# Tuning an antibody against an archaeal Trm112 family protein

The target is a Trm112 family protein from a Nitrosopumilales archaeon: MRRSMLDILACPIDKYYPLELIEIDTAEDKIIKENVIKEGILFCSQCSRFYPIIEEIPVMLPDELRDKEKDIQFLQKWQEKIPSKIIKNGNPWHL

The starting binder is an antibody Fv: VH: EVQLVESGGGLVQPGGSLRLSCAASGFTFSTDGMTWVRQAPGKGLEWVSYIQFDGDLTYYADSVKGRFTISRDNSKNTLYLQMNSLRAEDTAVYYCARRVYRSGLPSKYVWGQGTLVTVSS VL: DIQMTQSPSSLSASVGDRVTITCQASQDVNKYLNWYQQKPGKAPKLLIYDASKLATGVPSRFSGSGSGTDFTFTISSLQPEDIATYYCQQTFKFPRTFGQGTKVEIK

A model of the two together, with the target as the first chain:
Amino acid sequence: MRRSMLDILACPIDKYYPLELIEIDTAEDKIIKENVIKEGILFCSQCSRFYPIIEEIPVMLPDELRDKEKDIQFLQKWQEKIPSKIIKNGNPWHL
Amino acid sequence: EVQLVESGGGLVQPGGSLRLSCAASGFTFSTDGMTWVRQAPGKGLEWVSYIQFDGDLTYYADSVKGRFTISRDNSKNTLYLQMNSLRAEDTAVYYCARRVYRSGLPSKYVWGQGTLVTVSS
Amino acid sequence: DIQMTQSPSSLSASVGDRVTITCQASQDVNKYLNWYQQKPGKAPKLLIYDASKLATGVPSRFSGSGSGTDFTFTISSLQPEDIATYYCQQTFKFPRTFGQGTKVEIK
């Protein structure tokens, strides 16, 4: 995900803007000379939902289309880099 | 140069208390989770406790829950382990450790040299 | 808690031999398994992370494989400096438990 996309993204559930970006793994795209978030989280401070960024792609889906097992594995993989509020109390599920 | 230096070990009687410190340098301490691992003389490694980079999330091994408290002071780049109600089985070398993890780069795990805690009558 | 079981507890091999150590998790840990080398009186050293990836500066004779519950650590050609105790550790869930260790000696 390009960092600039944060300016246009809102929570898909409650439309809250702006989302909080948690950068976990970033790289420079040498062609566009911009940092790209490879792994991270978009977090809605209003509803406490987190949306993983996996391989540069934000997973911004309603709860019923989310994959709980994959989301839990993502949280476990990156637990040491994720704010405690998301690990403990994030929606739709947490560790 | 990343360094972790443990201190505060020593001889203590059963039921006593000690506070271990781990001084960190050469990295941004406030962005990393920190771990205590111990090793009893002649025995294997035992995971003891973990604290999140923001200090708000802690985990403990069952063997130390209610007796040990992990904490950190990010302004002093220091990790602590408060050990209360010490038992003979807590006798070990105590290591602090941190993981450096970035996707696409080799992971690095940094350990201190350890501090010895001896619990004996 | 996830129990980690290493086999064997100890082994003795000749220089140049292929050495294999196994680690079994009581629950699925995906690929989140590390291997450490510890020499007497020293802190552990990370050799393998995420089941199969070499840590910085680790010789290529060391390797790891596996996923889920069954993991293997291999030294392709044992060297005298490889005398140590080796530990697996799962890094999937807290507590991040270690195996009991495998002591490797030269005949």

Residues marked HC or LC belong to the antibody's heavy or light chain, each numbered sequentially; all others are the target's. The site spans helical residues from Gln73 to Lys81, a loop at Ile82 and Pro83, further helical residues from Ser84 to Lys88, and a strand around Asp25.

Structures and binding effects alike come from computer modelling, not measurement. Each trial modifies the reference, the best design so far.

## Trial 1: LC Asn30 to Phe, LC Phe92 to Tyr

LC Asn30 grazes Gln73, while LC Phe92 rests against Gln73 and Gln76. Should we expect this variant to keep, gain or lose binding?

Prediction: Likely to gain binding. It becomes the reference.

LC Phe30 packs against Gln73 and LC Tyr92 keeps both contacts, though LC Lys93 leaves Gln76. Extra aromatic cover on the helix may help, but neither substitution is tested alone.

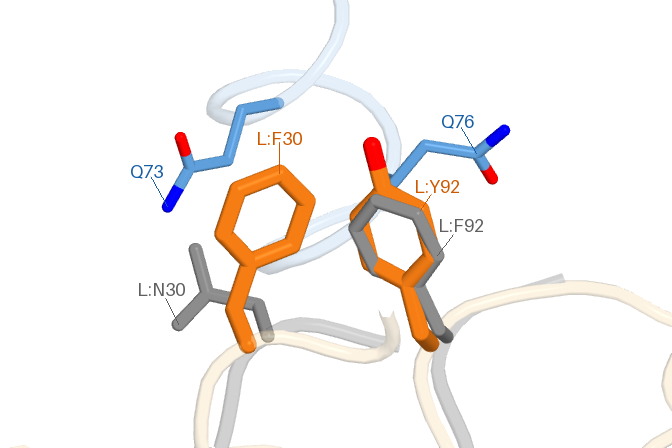
LC Asn30 to Phe and LC Phe92 to Tyr beside Gln73 and Gln76, with old side chains gray, new ones orange and target residues blue. The close-ups each come from a single predicted structure, whose polar contacts are dashed; a bond that most other predictions lack is treated as absent in the text.

## Trial 2: HC Asp54 to His

HC Asp54 hydrogen-bonds to the backbone and side chain of Ser84. Does histidine help or hurt?

Prediction: Hurts, badly.

The model finds no convincing bound arrangement. A compact carboxylate is a good acceptor for backbone NH and hydroxyl groups, and a bulkier ring probably cannot copy that geometry.

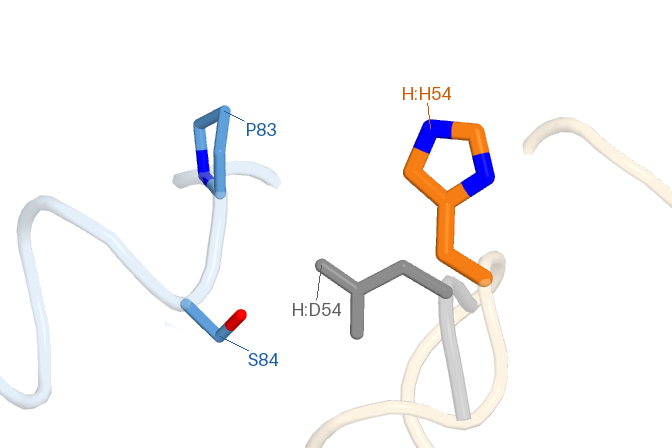
HC Asp54 to His beside Pro83 and Ser84.

## Trial 3: HC Tyr59 to Leu, LC Tyr92 to His

HC Tyr59 lies against Gln79 and hydrogen-bonds to it; LC Tyr92 covers Gln73 and Gln76. Should this pair go into affinity maturation?

Prediction: No; it seems to undermine binding severely.

No reliable complex emerges. Leucine cannot supply tyrosine's hydrogen bond and histidine offers less surface, so either could contribute.

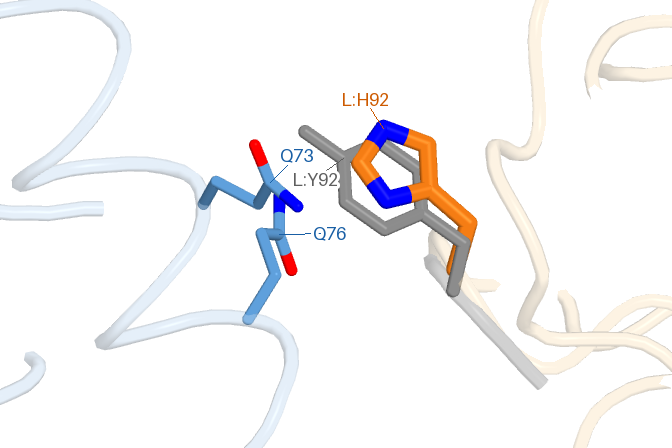
LC Tyr92 to His near Gln73 and Gln76, overlaid on the earlier design's pose.

## Trial 4: HC Gln52 to His

HC Gln52 packs against Glu80 and hydrogen-bonds to the backbones of Gln79 and Ile82. If built, would the histidine variant beat the reference?

Prediction: Most likely, yes, by a wide margin. It is the new reference.

HC His52 gives up the Gln79 bond, keeps the other two contacts and adds packing on Ser84. Its ring probably fills this spot better while still bonding to the backbone. Elsewhere, HC Tyr101 bonds to Asp25, HC Ser103 meets Thr26 and LC Lys93 returns to Gln76, while HC Asp32 loses its salt bridge to Lys81.

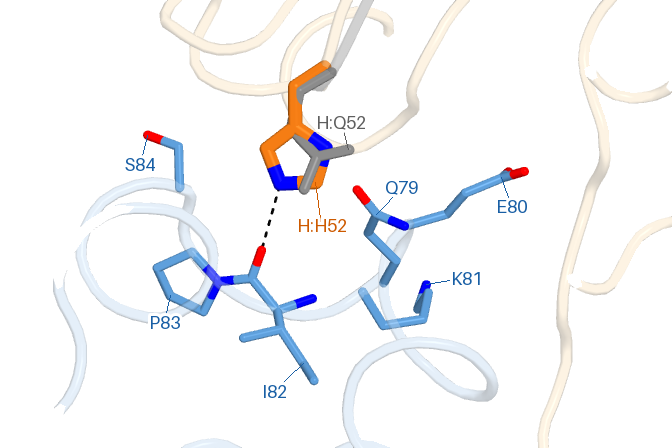
HC Gln52 to His beside Gln79 through Ser84.

## Trial 5: HC Ser103 to Asn, HC Gly104 to Lys, LC Arg96 to Tyr

HC Ser103 hydrogen-bonds to Asp25 and the Thr26 backbone, HC Gly104 brushes Asp25, and LC Arg96 forms a salt bridge with Glu80. Do these substitutions hurt binding?

Prediction: Yes, considerably.

Both new HC residues only skim the target, LC Tyr96 offers Glu80 a neutral hydrogen bond, and HC Tyr59 loses Gln79. The missing charge pair and crowding at the strand are both plausible causes.

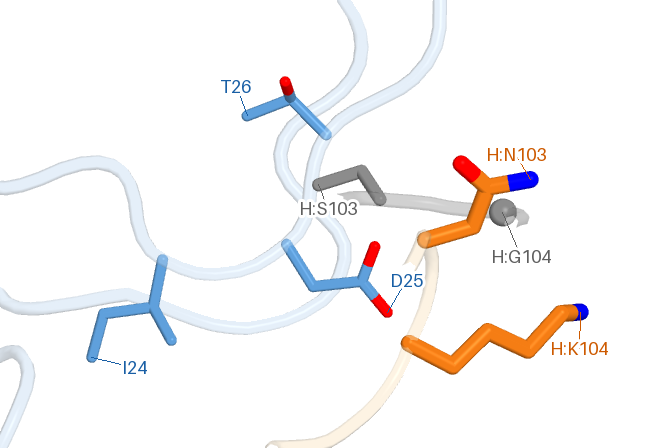
HC Ser103 to Asn and HC Gly104 to Lys near Ile24, Asp25 and Thr26.

## Trial 6: HC His52 to Phe, HC Asp54 to Glu, LC Phe94 to Trp

HC His52 bonds to the Ile82 backbone, HC Asp54 holds Ser84, and LC Phe94 rests on Gln79 and Glu80. Is binding expected to hold, rise or fall?

Prediction: Likely to fall sharply.

The model cannot place this antibody with confidence. Phenylalanine lacks histidine's bonding nitrogens and the other two side chains grow, so several fits may suffer at once.

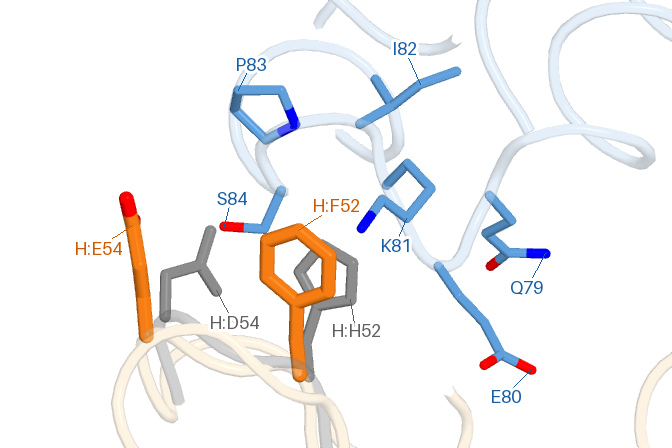
HC His52 to Phe and HC Asp54 to Glu near Gln79 through Ser84, overlaid on the earlier design's pose.

## Trial 7: HC Tyr50 to Trp, LC Tyr92 to Ile, LC Arg96 to Leu

HC Tyr50 packs against Glu80, LC Arg96 pairs with its charge, and LC Tyr92 touches Gln76. Does this trio help or hurt?

Prediction: Hurts, and heavily.

LC Ile92 contacts Gln76 and Lys77, but LC Leu96 has no stable partner. Glu80 gains hydrogen bonds from HC Trp50 and HC Tyr101 and a salt bridge from HC Arg99, yet loses HC His52. Hydrogen bonds to Asp25 also disappear. The new partners may not make up for the original arrangement.

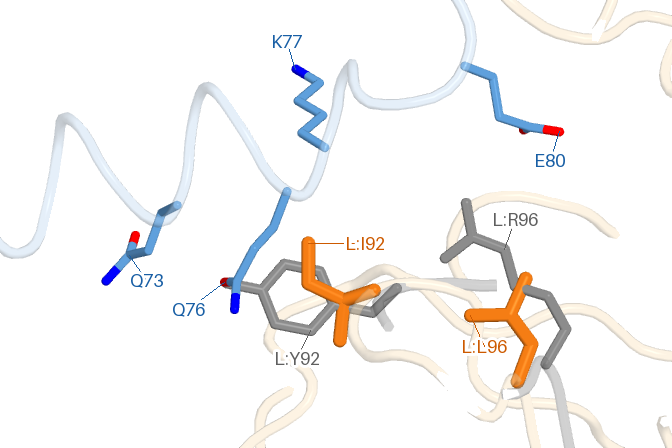
LC Tyr92 to Ile and LC Arg96 to Leu near Gln73, Gln76, Lys77 and Glu80.

## Trial 8: HC Gly104 to Asn

HC Gly104 makes only glancing contact with Asp25. Does asparagine belong in affinity maturation?

Prediction: No; it seems to weaken binding.

HC Asn104 adds no firm contact, HC Tyr101 loses its Asp25 bond, and HC Ser103 stops packing on Thr26. Those losses may just be symptoms: glycine permits backbone shapes that this loop could need.

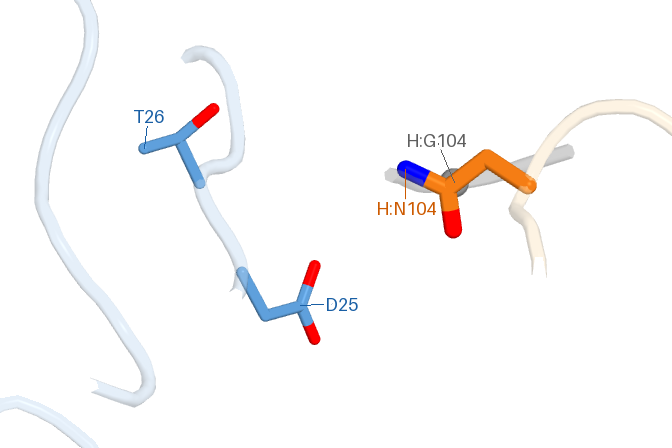
HC Gly104 to Asn beside Asp25 and Thr26.

## Trial 9: HC Asp54 to Asn, HC Ser103 to Asp

The original residues hydrogen-bond to Ser84 and Asp25, respectively. Would this variant outdo the reference?

Prediction: Probably not; it would fall far short.

HC Asn54 loses its hold, and HC Asp56 shifts from Lys88 to Ser84. HC Asp103 makes a backbone hydrogen bond with Asp25 but brings two negative charges together. Both the lost anchor and the repulsion could matter.

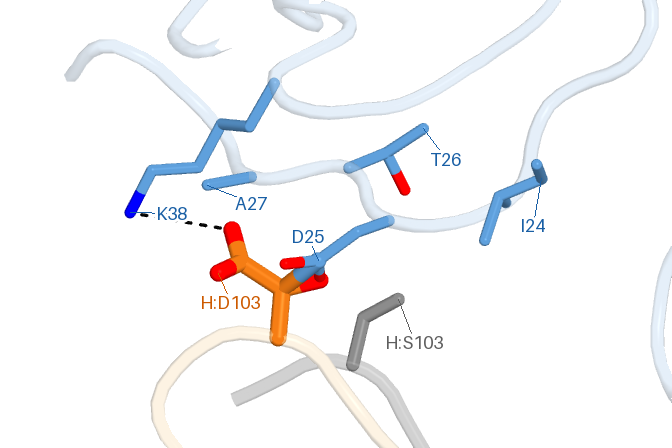
HC Ser103 to Asp near Ile24 through Ala27 and Lys38.

## Trial 10: HC Leu57 to Asp

HC Leu57 nestles against Ile87 and Lys88. Does aspartate hurt binding?

Prediction: Yes, severely.

HC Asp57 forms a salt bridge with Lys88 but abandons Ile87, and packing on Gln79 and Glu80 thins. The charge pair apparently cannot replace leucine's hydrophobic fit.

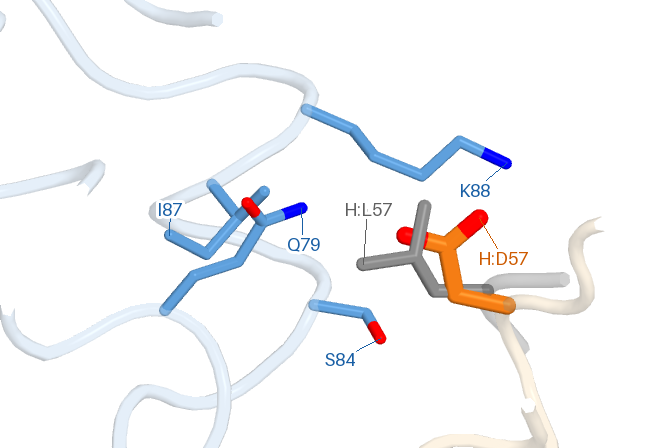
HC Leu57 to Asp among Gln79, Ser84, Ile87 and Lys88.

## Trial 11: HC Tyr59 to Leu

HC Tyr59 gives Gln79 both packing and a hydrogen bond. With this substitution alone, is binding likely to be kept, gained or lost?

Prediction: Likely to be largely lost.

HC Leu59 makes no lasting contact, and HC Leu57 slips off Ile87. Tyrosine's reach and hydroxyl probably both matter, and this change could by itself account for trial 3.

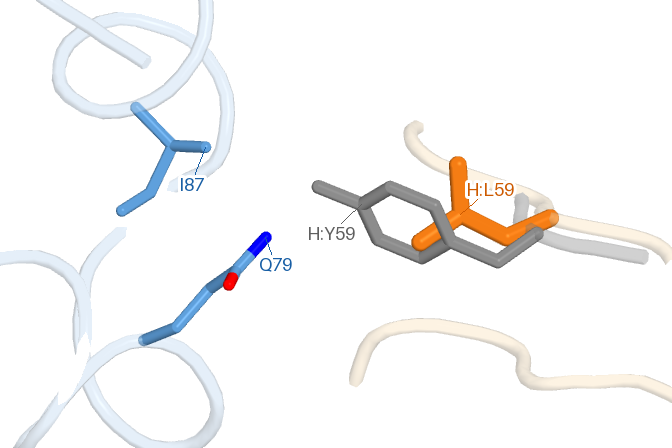
HC Tyr59 to Leu near Gln79 and Ile87.

## Trial 12: HC Ser103 to Gly, LC Lys93 to Val

HC Ser103 bonds to Asp25 and Thr26, while LC Lys93 leans on Gln76. Does shortening both help or hurt?

Prediction: Neither. The reference stays.

Both replacements hardly reach the target, and HC Tyr101 loses its Asp25 bond. These contacts seem dispensable, although opposing effects could cancel.

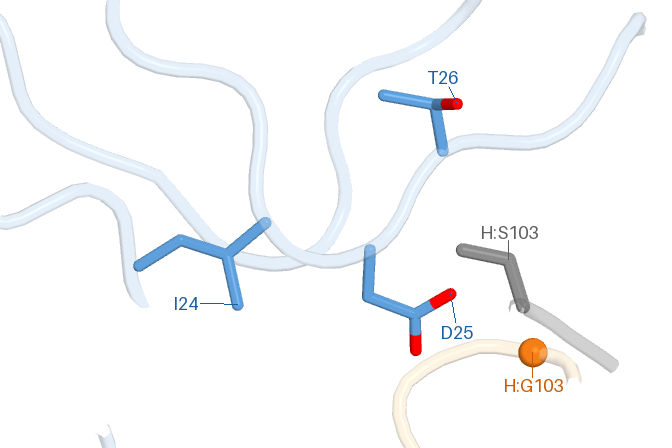
HC Ser103 to Gly beside Ile24, Asp25 and Thr26.

## Trial 13: HC Phe53 to Tyr, HC Asp56 to Asn, LC Tyr92 to Arg

HC Phe53 covers Lys81, Ile82 and Pro83, HC Asp56 bonds through its backbone to Lys88, and LC Tyr92 touches Gln76. Should this set advance to affinity maturation?

Prediction: No; it seems to reduce binding.

HC Asn56 preserves the backbone bond and LC Arg92 hydrogen-bonds to Gln76, but HC Tyr53 only grazes its patch. Packing on Gln76, Gln79 and Glu80 also declines, suggesting a looser fit overall.

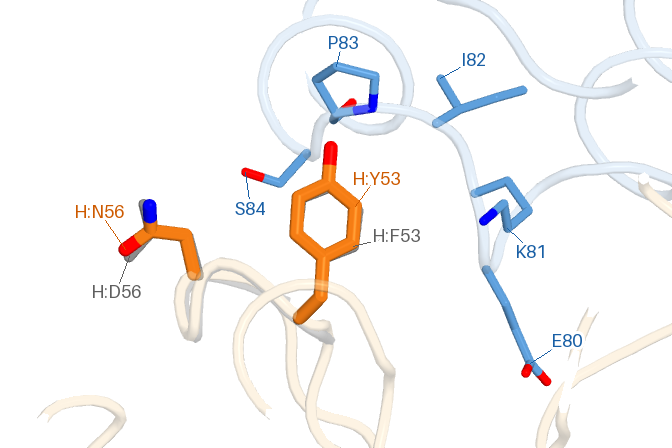
HC Phe53 to Tyr and HC Asp56 to Asn near Glu80 through Ser84.

## Trial 14: HC Phe53 to Tyr, HC Asp54 to Leu, HC Tyr59 to Asp

These positions contact Lys81 through Pro83, Ser84 and Gln79, respectively. Once built, would the variant bind better than the reference?

Prediction: Probably not; it would trail far behind.

No dependable pose appears. Leucine cannot hydrogen-bond through its side chain to Ser84, and aspartate is probably too short to reach Gln79.

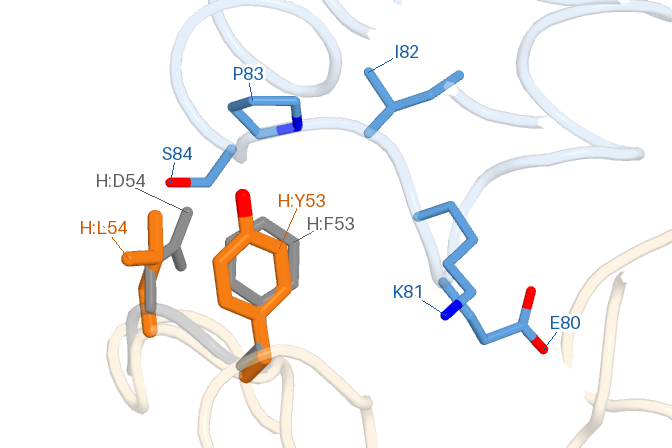
HC Phe53 to Tyr and HC Asp54 to Leu near Glu80 through Ser84.

## Trial 15: HC Thr31 to Ser, HC Phe53 to Trp, LC Tyr32 to His

HC Thr31 has no consistent contact, HC Phe53 lies across Lys81 through Pro83, and LC Tyr32 packs against Lys77. Do these substitutions hurt binding?

Prediction: No, they help. The variant becomes the reference.

HC Trp53 packs on Pro83 and hydrogen-bonds to the Glu80 backbone, HC Ser31 brushes Lys81, and LC His32 keeps Lys77. Tryptophan's ring NH offers a plausible explanation, but the three changes cannot be separated.

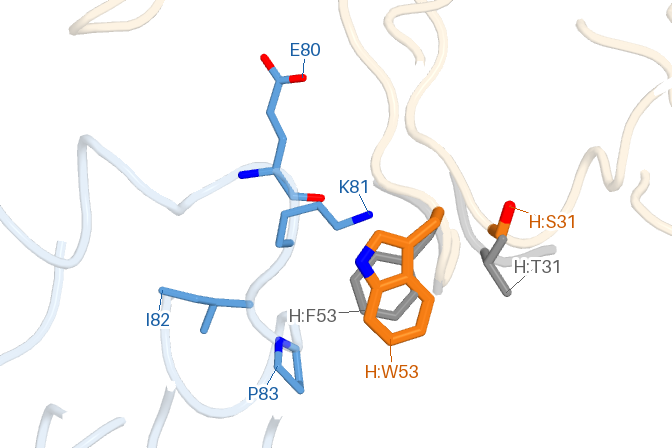
HC Phe53 to Trp and HC Thr31 to Ser near Glu80 through Pro83.

## Trial 16: HC Leu57 to Met, LC Phe94 to Gly

HC Leu57 sits against Ile87 and Lys88, and LC Phe94 against Gln79 and Glu80. Should we expect binding to be kept, gained or lost?

Prediction: Likely to drop steeply.

The model settles on no trustworthy complex. Glycine removes an entire packing ring, and flexible methionine may fit less snugly than leucine.

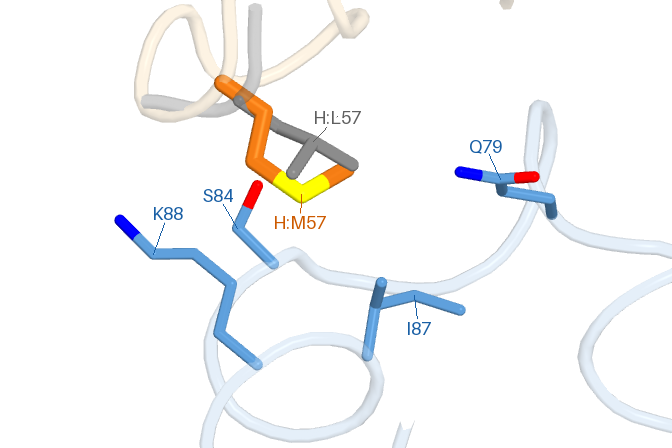
HC Leu57 to Met among Gln79, Ser84, Ile87 and Lys88.

## The final design

The best design comes from trial 15: VH: EVQLVESGGGLVQPGGSLRLSCAASGFTFSSDGMTWVRQAPGKGLEWVSYIHWDGDLTYYADSVKGRFTISRDNSKNTLYLQMNSLRAEDTAVYYCARRVYRSGLPSKYVWGQGTLVTVSS VL: DIQMTQSPSSLSASVGDRVTITCQASQDVFKHLNWYQQKPGKAPKLLIYDASKLATGVPSRFSGSGSGTDFTFTISSLQPEDIATYYCQQTYKFPRTFGQGTKVEIK

It carries HC Ser31, His52 and Trp53 with LC Phe30, His32 and Tyr92. Its modelled interface is confident, and it is predicted to bind far better than the starting antibody.

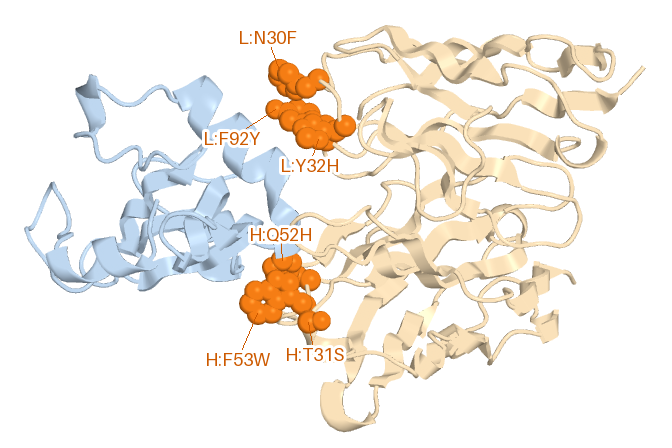
The final complex, with the target pale blue, the antibody pale orange and changed side chains as orange spheres.

## What this target wants

The predictions favor a close fit around Gln79 through Lys88, built mainly by HC CDR2. Single substitutions give the clearest evidence: histidine at HC 52 to pack and bond to the Ile82 backbone, aspartate at HC 54 for Ser84, hydrophobic leucine at HC 57 for Ile87, and tyrosine at HC 59 for Gln79.

Combined substitutions point more tentatively to tryptophan at HC 53, a positive arginine at LC 96 for Glu80, and aromatic rings at LC 30, 92 and 94 along the helix.

At the strand, the predictions favor glycine at HC 104 and a small residue at HC 103. They argue against placing a negative charge beside Asp25, trading hydrophobic packing for a salt bridge, or replacing HC Asp54, even with a close chemical relative.